Designing a helical minibinder against a Clostridium sigma subunit

A tyrosine juts from a helix of the target, one turn from a second tyrosine, in a site rich in lysine. The target is a Clostridium DNA-directed RNA polymerase sigma subunit (Sigma70/sigma32), possibly just one domain of it. All structures and outcomes here are computed: a score for the predicted interface judges each variant, with no assay involved.

Target sequence: MEDNNFKKTEYTLYNYKSLDTKIKNIDIDIDNLENDITVNAISYEERSSPTNAFSSTVENEVIKREEKIADKIQALKSKRKYNLNLKTKIDGALEQLTSDEFKLVELRYFSKDKKTWVEIGLNLGFDKDYCTKLRNKIIDKLSDLIYP

Starting binder sequence: QEQEELEEEYEEMAFMFMDAMDAFEDLMDDFLELNGGGNVSPDARLFFEAVQDLMWEEFDELMEEAEEVEEEQ

A model of the two together, with the target as the first chain:
């Protein structure tokens, strides 16, 4: 396995716990932008209509603004899908781990208080050197599953 | 475009930090092996563990900064 894929997998695991929050924040941003479109559409309809020539100019500016907001919403939906797909790939890969392997990943990558290899060894009842060799095997396995 | 470049820069810094942490753990293991595997002074062991703790704190700060960059787009 190339070093970049190994490091990429470790980086992804360090960020795994933030994915749910990131997706939730994207949903909030989408909702805010969708509400902005609705409010502006209502405000436009409630205003008195000027002449047809002037109204046509105002309608063009409203359409351009709505297109920019719709583009932002679409970009956020694409980002949301990317993060959700990544989370799904990680979750599926994690299901392939043994109980001890998953605990190692929890202690090293998912814990808010990151554990050293000595501390992980004490928790799992393994020698420190065995823990680092096991980590390498886990990351190789996860890398093949997440980044085929 | 500038957002994607900044995210890549933080990713590369994170990779460099992970390499540095791996190298330090290897150095510590080599030092302990050369000094008889169990005769290392308690002060030396505490020093290596304290350095590892500081490296983890810096890595955590880098990851928090990387997350803030992604959220500010």

The binder has 73 residues and two helices. Helix 1 lays F15 and M18 against the target helix bearing Y11 and Y14, while helix 2 brings W56, F59 and M63 to the same pair. Acidic binder residues meet the surrounding positive charges. All mutations are in the binder, and each variant is compared with the baseline, the best design so far.

1. What does E11->L + M18->L + W56->V + F59->L do across the two helices? Result: Predicted affinity falls. The model cannot place this variant reliably. Originally, binder E11 pairs with target K8, and the other three side chains all touch target Y14. Shrinking them together may leave that ring poorly covered, though no single mutation can be blamed.

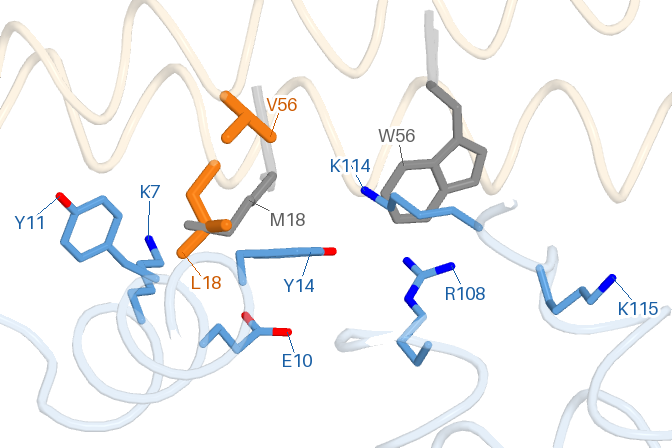
M18->L and W56->V near target Y11, Y14 and K114, with old side chains gray, new ones orange and target residues blue. The close-ups each come from a single predicted structure, whose polar contacts are dashed; the text follows the consensus of the predictions, so the two can differ.

2. How does M18->L + W56->V fare without the other two? Result: It is also a poorer predicted binder, with no dependable pose. The methionine spans target K7, E10, Y11 and Y14, and the tryptophan covers target Y14, R108 and K114. Shorter, branched replacements probably cannot reach as much surface.

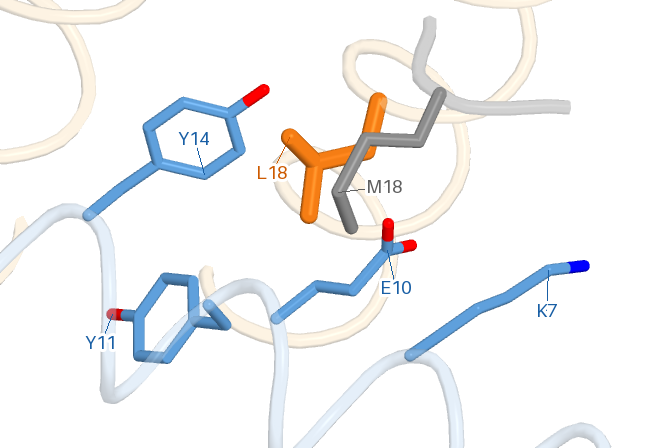
M18->L beside target K7, E10, Y11 and Y14.

3. What comes of F15->Y + E25->Q + A66->S + E70->R? Result: The variant is inferior by the score, and its placement is uncertain. Binder F15 and A66 lie by target Y11, while binder E25 and E70 form salt bridges with target R108 and K22. Neutralizing one acid and reversing the other plausibly suits this positive surface badly.

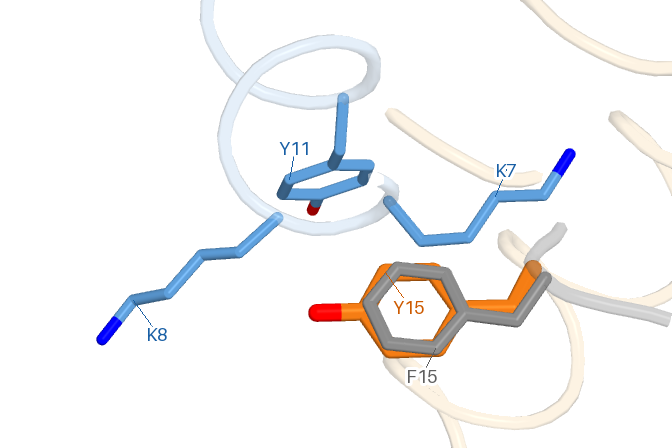
F15->Y beside target K7, K8 and Y11.

4. And D29->Q + W56->E? Result: The pair is expected to hurt. No trustworthy pose emerges, but binder D29 gives up the charge that pairs with target K128. Glutamate at 56 might suit the nearby positive residues, yet it offers no ring to lay against target Y14.

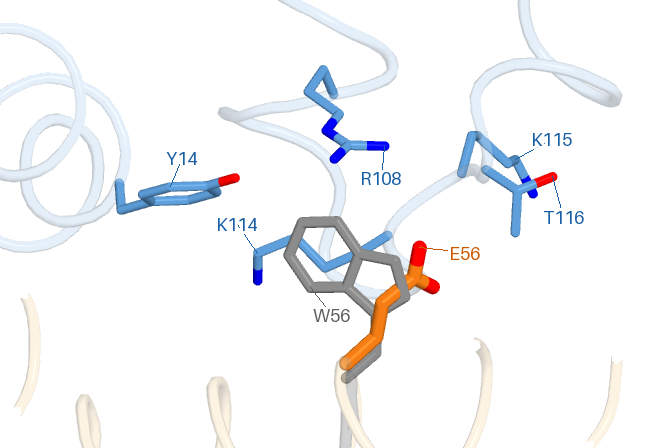
W56->E, overlaid on the earlier pose, near target Y14, R108 and K114.

5. What happens with E11->Q + D29->F + E67->A + E70->S? Result: Predicted affinity drops, and the binder's position is unresolved. Four acids disappear, three of which form salt bridges with target K8, K128 and K22. Their combined loss may weaken attraction to the site.

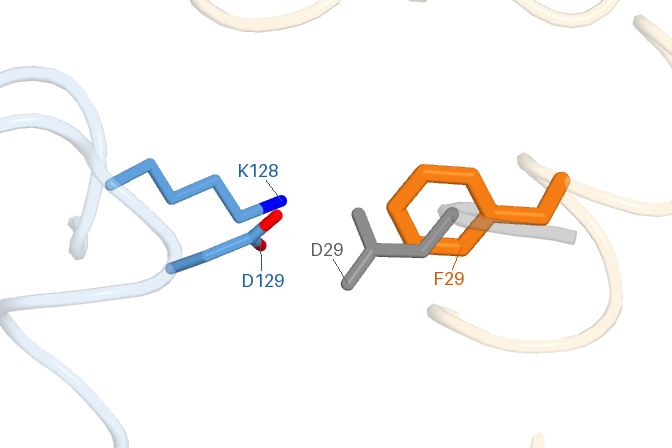
D29->F, overlaid on the earlier pose, near target K128 and D129.

6. What does Q52->F do in helix 2? Result: Predicted affinity rises, and this variant becomes the baseline. The glutamine has no consistent partner, whereas the phenylalanine rests against T116 in a target loop. The ring probably adds buried nonpolar surface beside the existing interface.

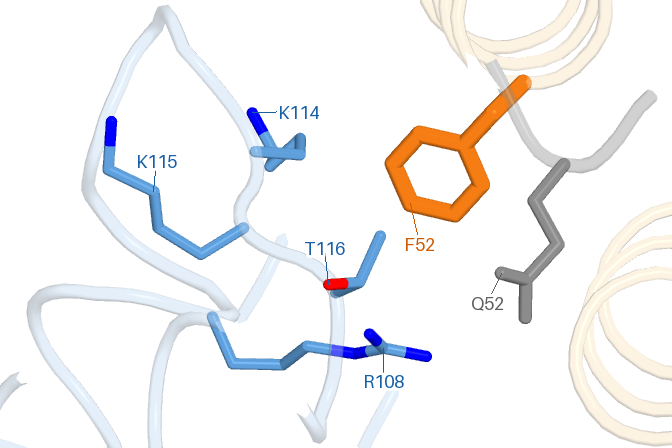
Q52->F near target R108, K114, K115 and T116.

7. How does E25->R + F59->H compare? Result: It is a far poorer predicted binder, with no reliable pose. Binder E25 pairs with target R108, lies against T116 and W117, and hydrogen bonds to the W117 backbone. Arginine there would face a like charge, while histidine at 59 offers target Y14 a smaller, more polar ring. Either could contribute.

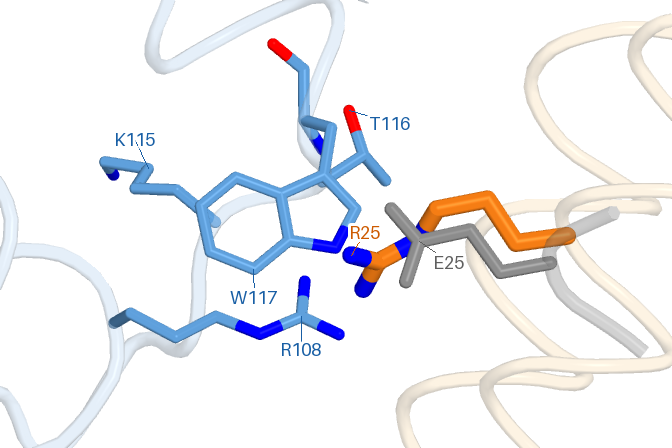
E25->R, overlaid on the earlier pose, near target R108, T116 and W117.

8. What about E49->K + E67->Q, both in helix 2? Result: The variant is superior by the score, and both mutations carry forward. Position 49, previously without a steady partner, now forms a salt bridge with target E119. Position 67 goes from resting on target K22 to grazing it and S18. The new charge pair is a plausible explanation, but is not tested alone.

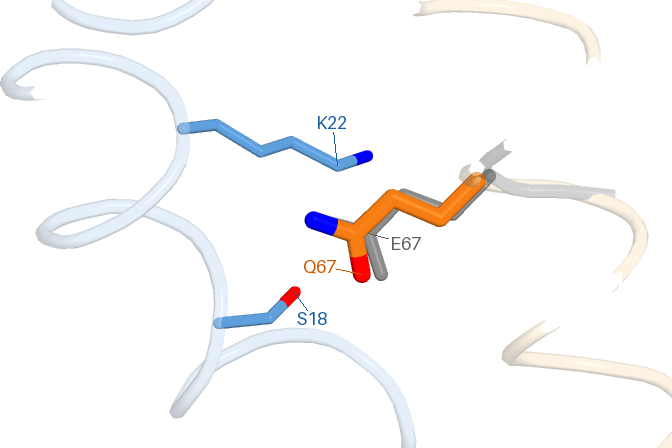
E67->Q beside target S18 and K22.

9. Does D29->N matter in helix 1? Result: Predicted affinity is essentially unchanged, so the baseline stays. Asparagine still lies against target K128 but loses the salt bridge, and binder M18 loses contact with target E10. This particular charge pair seems dispensable.

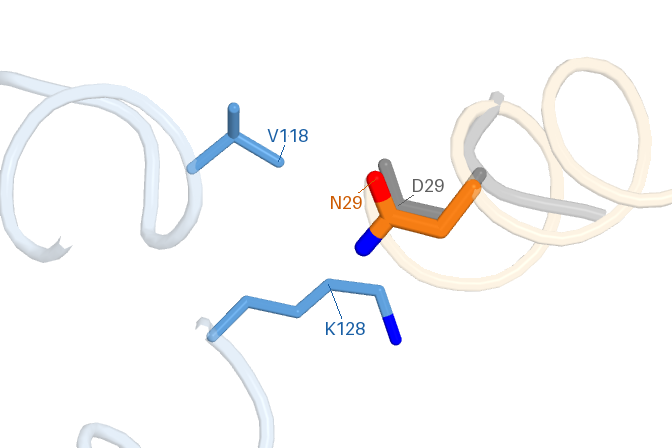
D29->N near target V118 and K128.

10. What does E33->D do one turn along? Result: The score is about level, and the mutation is dropped. Neither acid holds a steady target contact here, which fits the lack of effect.

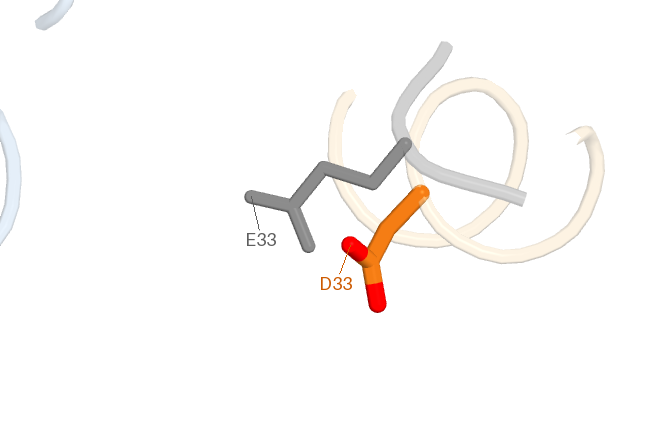
E33->D, with no target residue close enough to draw.

11. How does D60->I + A66->M fare in helix 2? Result: It roughly ties with the baseline by the score and is not kept. Methionine settles against target Y11, which alanine only brushes, while isoleucine gives up a faint contact with target K114. Elsewhere, binder M63 gains target Y14 but binder F52 loses target K115, so gains and losses may cancel.

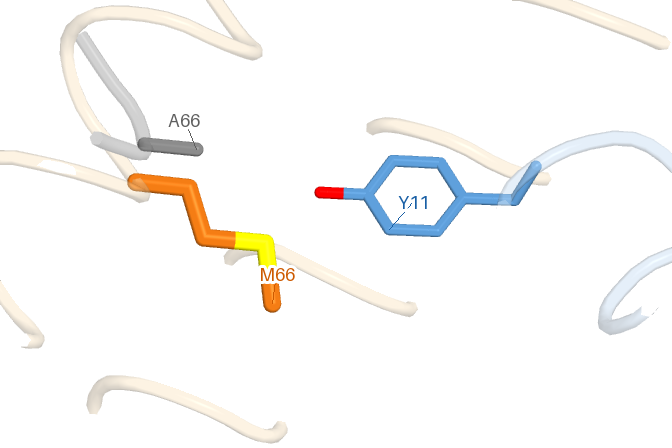
A66->M beside target Y11.

12. What follows from E11->P + E70->T? Result: Predicted affinity falls. The pose shifts, and salt bridges to target K8 and K22 vanish, along with a backbone hydrogen bond involving target K79. Proline still touches target Y11 but may distort helix 1. A new pairing of binder D26 with target K128 apparently does not compensate.

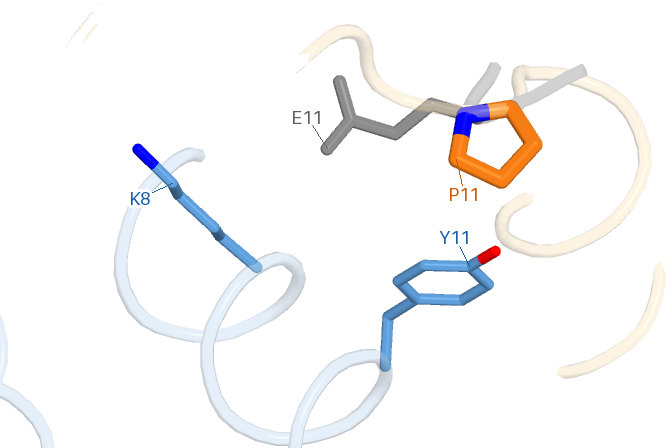
E11->P beside target K8 and Y11.

13. What does R45->M change in helix 2? Result: No real change in affinity is predicted, and the baseline stands. Neither side chain engages the target consistently, so the position appears to lie outside the interface.

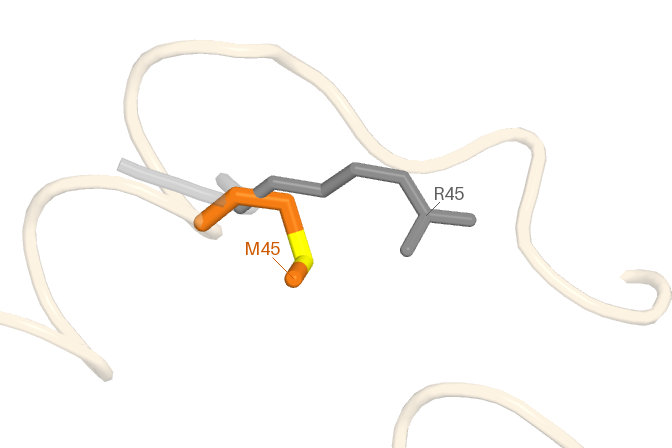
R45->M, with no target residue within drawing range.

14. And F15->Y + E71->S? Result: The variant is an equivalent predicted binder and is set aside. Tyrosine keeps the phenylalanine's contacts with target K7, K8 and Y11, suggesting that either ring serves. Position 71 only grazes the target before and after. Binder E11 loses its salt bridge to target K8 with no evident net cost.

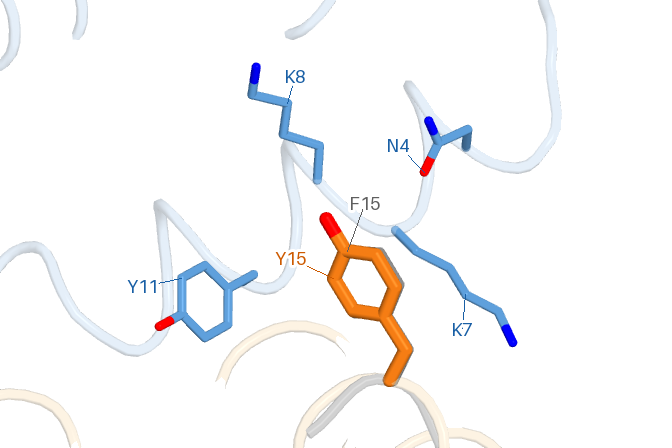
F15->Y among target N4, K7, K8 and Y11.

15. What does D29->N + L32->I + E33->D + W56->Y do? Result: The set is expected to help, and all four enter the baseline. Binder Y56 keeps the tryptophan's packing on target Y14 and K114 and adds a hydrogen bond to Y14. The salt bridge with target K128 passes from binder position 29 to 33, while 32 stays out of contact. D29->N and E33->D are each neutral alone, so the new hydrogen bond is a candidate cause, though the mutations may act together.

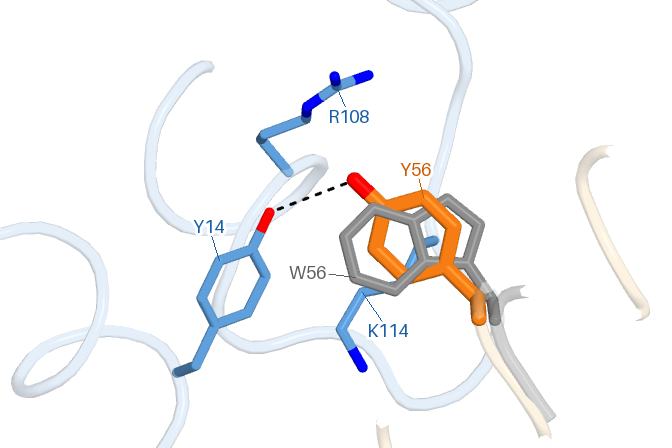
W56->Y near target Y14, R108 and K114.

16. How does A66->H fare in helix 2? Result: Predicted affinity rises, and the histidine is retained. Where alanine scarcely reaches target Y11, histidine both packs and hydrogen bonds. Binder F59 also gains contact with target Y11, and binder M63 with target Y14. Methionine at 66, in its paired variant, packs without a net gain, hinting that the polar ring matters.

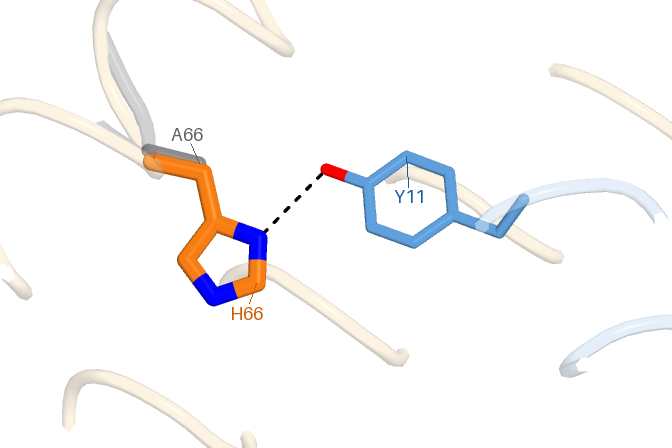
A66->H beside target Y11.

17. What comes of M18->L + E25->N + M28->S + Q67->N? Result: The variant is far inferior by the score. Leucine keeps target K7 and Y14 but loses E10 and Y11. Asparagine at 25 still touches target W117 but forfeits its backbone hydrogen bond and the R108 salt bridge. Position 28 loses a faint contact, and 67 trades a hydrogen bond with target S18 for one with K22. The losses at 18 and 25 look the likeliest causes.

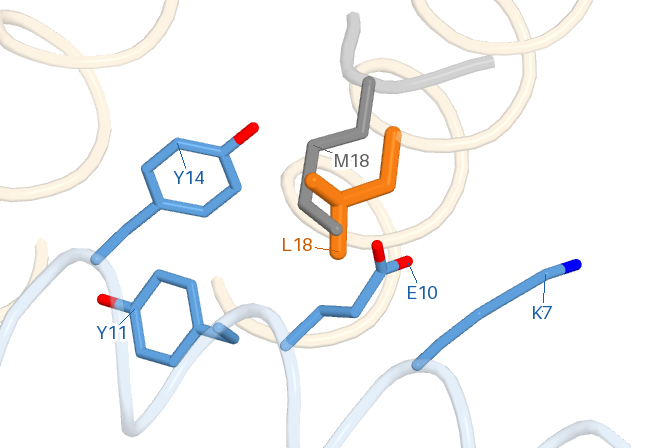
M18->L near target K7, E10, Y11 and Y14.

18. What about P42->K + Y56->V in helix 2? Result: These mutations are expected to hurt. Position 42 stays clear of the target. Valine at 56 still touches target K114 but loses both the packing and the hydrogen bond with Y14. Binder F59, M63 and H66 each lose a tyrosine contact too, suggesting that the ring at 56 helps seat the whole helix.

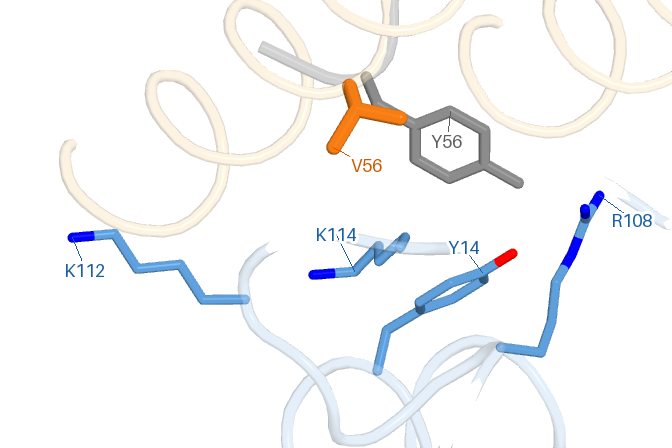
Y56->V near target Y14, R108, K112 and K114.

19. What does F15->Q do in helix 1? Result: Predicted affinity falls sharply. Glutamine keeps target K7 but loses K8 and Y11. The pose shifts, and binder M18, F59 and M63 each shed a contact. Since tyrosine appears tolerated here, a broad aromatic face is probably what this position needs.

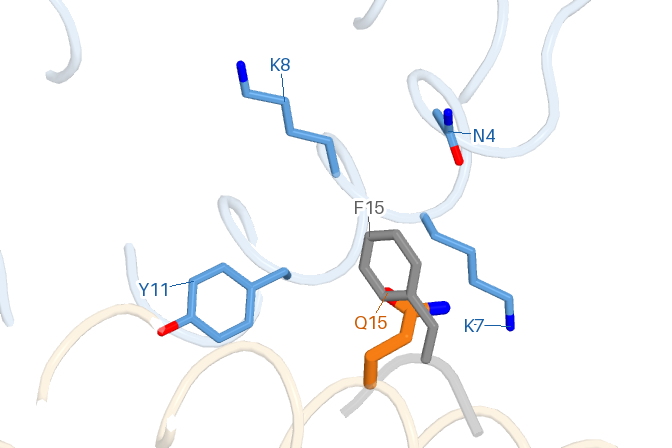
F15->Q near target N4, K7, K8 and Y11.

The best design overall is variant 16, which carries D29->N + L32->I + E33->D + E49->K + Q52->F + W56->Y + A66->H + E67->Q. It is a far better predicted binder than the start, with a confidently modelled interface.

Final binder sequence: QEQEELEEEYEEMAFMFMDAMDAFEDLMNDFIDLNGGGNVSPDARLFFKAVFDLMYEEFDELMEEHQEVEEEQ

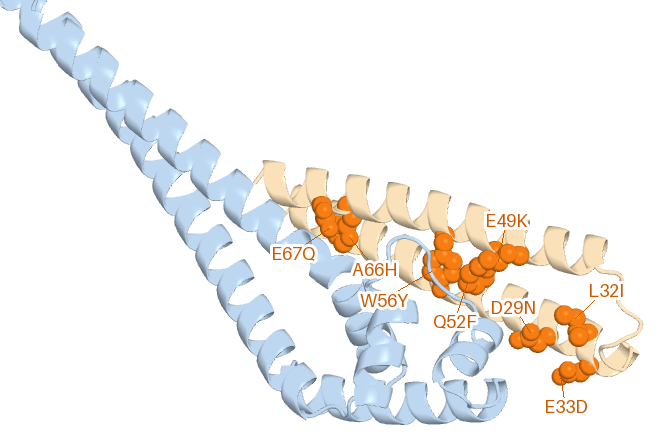
The final complex, with the target pale blue, the binder pale orange and side chains that differ from the start as orange spheres.

The predictions favor a binder that surrounds target Y11 and Y14 with large side chains: an aromatic ring at 15, methionine at 18 and 63, phenylalanine at 59, and tyrosine at 56 and histidine at 66, which add hydrogen bonds. Phenylalanine at 52 extends the packing to target T116. Single mutations support the choices at 15, 52 and 66, while the rest are inferred from combinations or contacts.

Around this core, the predictions favor complementary charges: binder E25 for target R108, E70 for K22, an acid near K128, and K49 for the target's acidic E119. They disfavor glutamine at 15, and variants that put valine or glutamate at 56, leucine at 18 or proline at 11, or remove the acid at 25 or 70.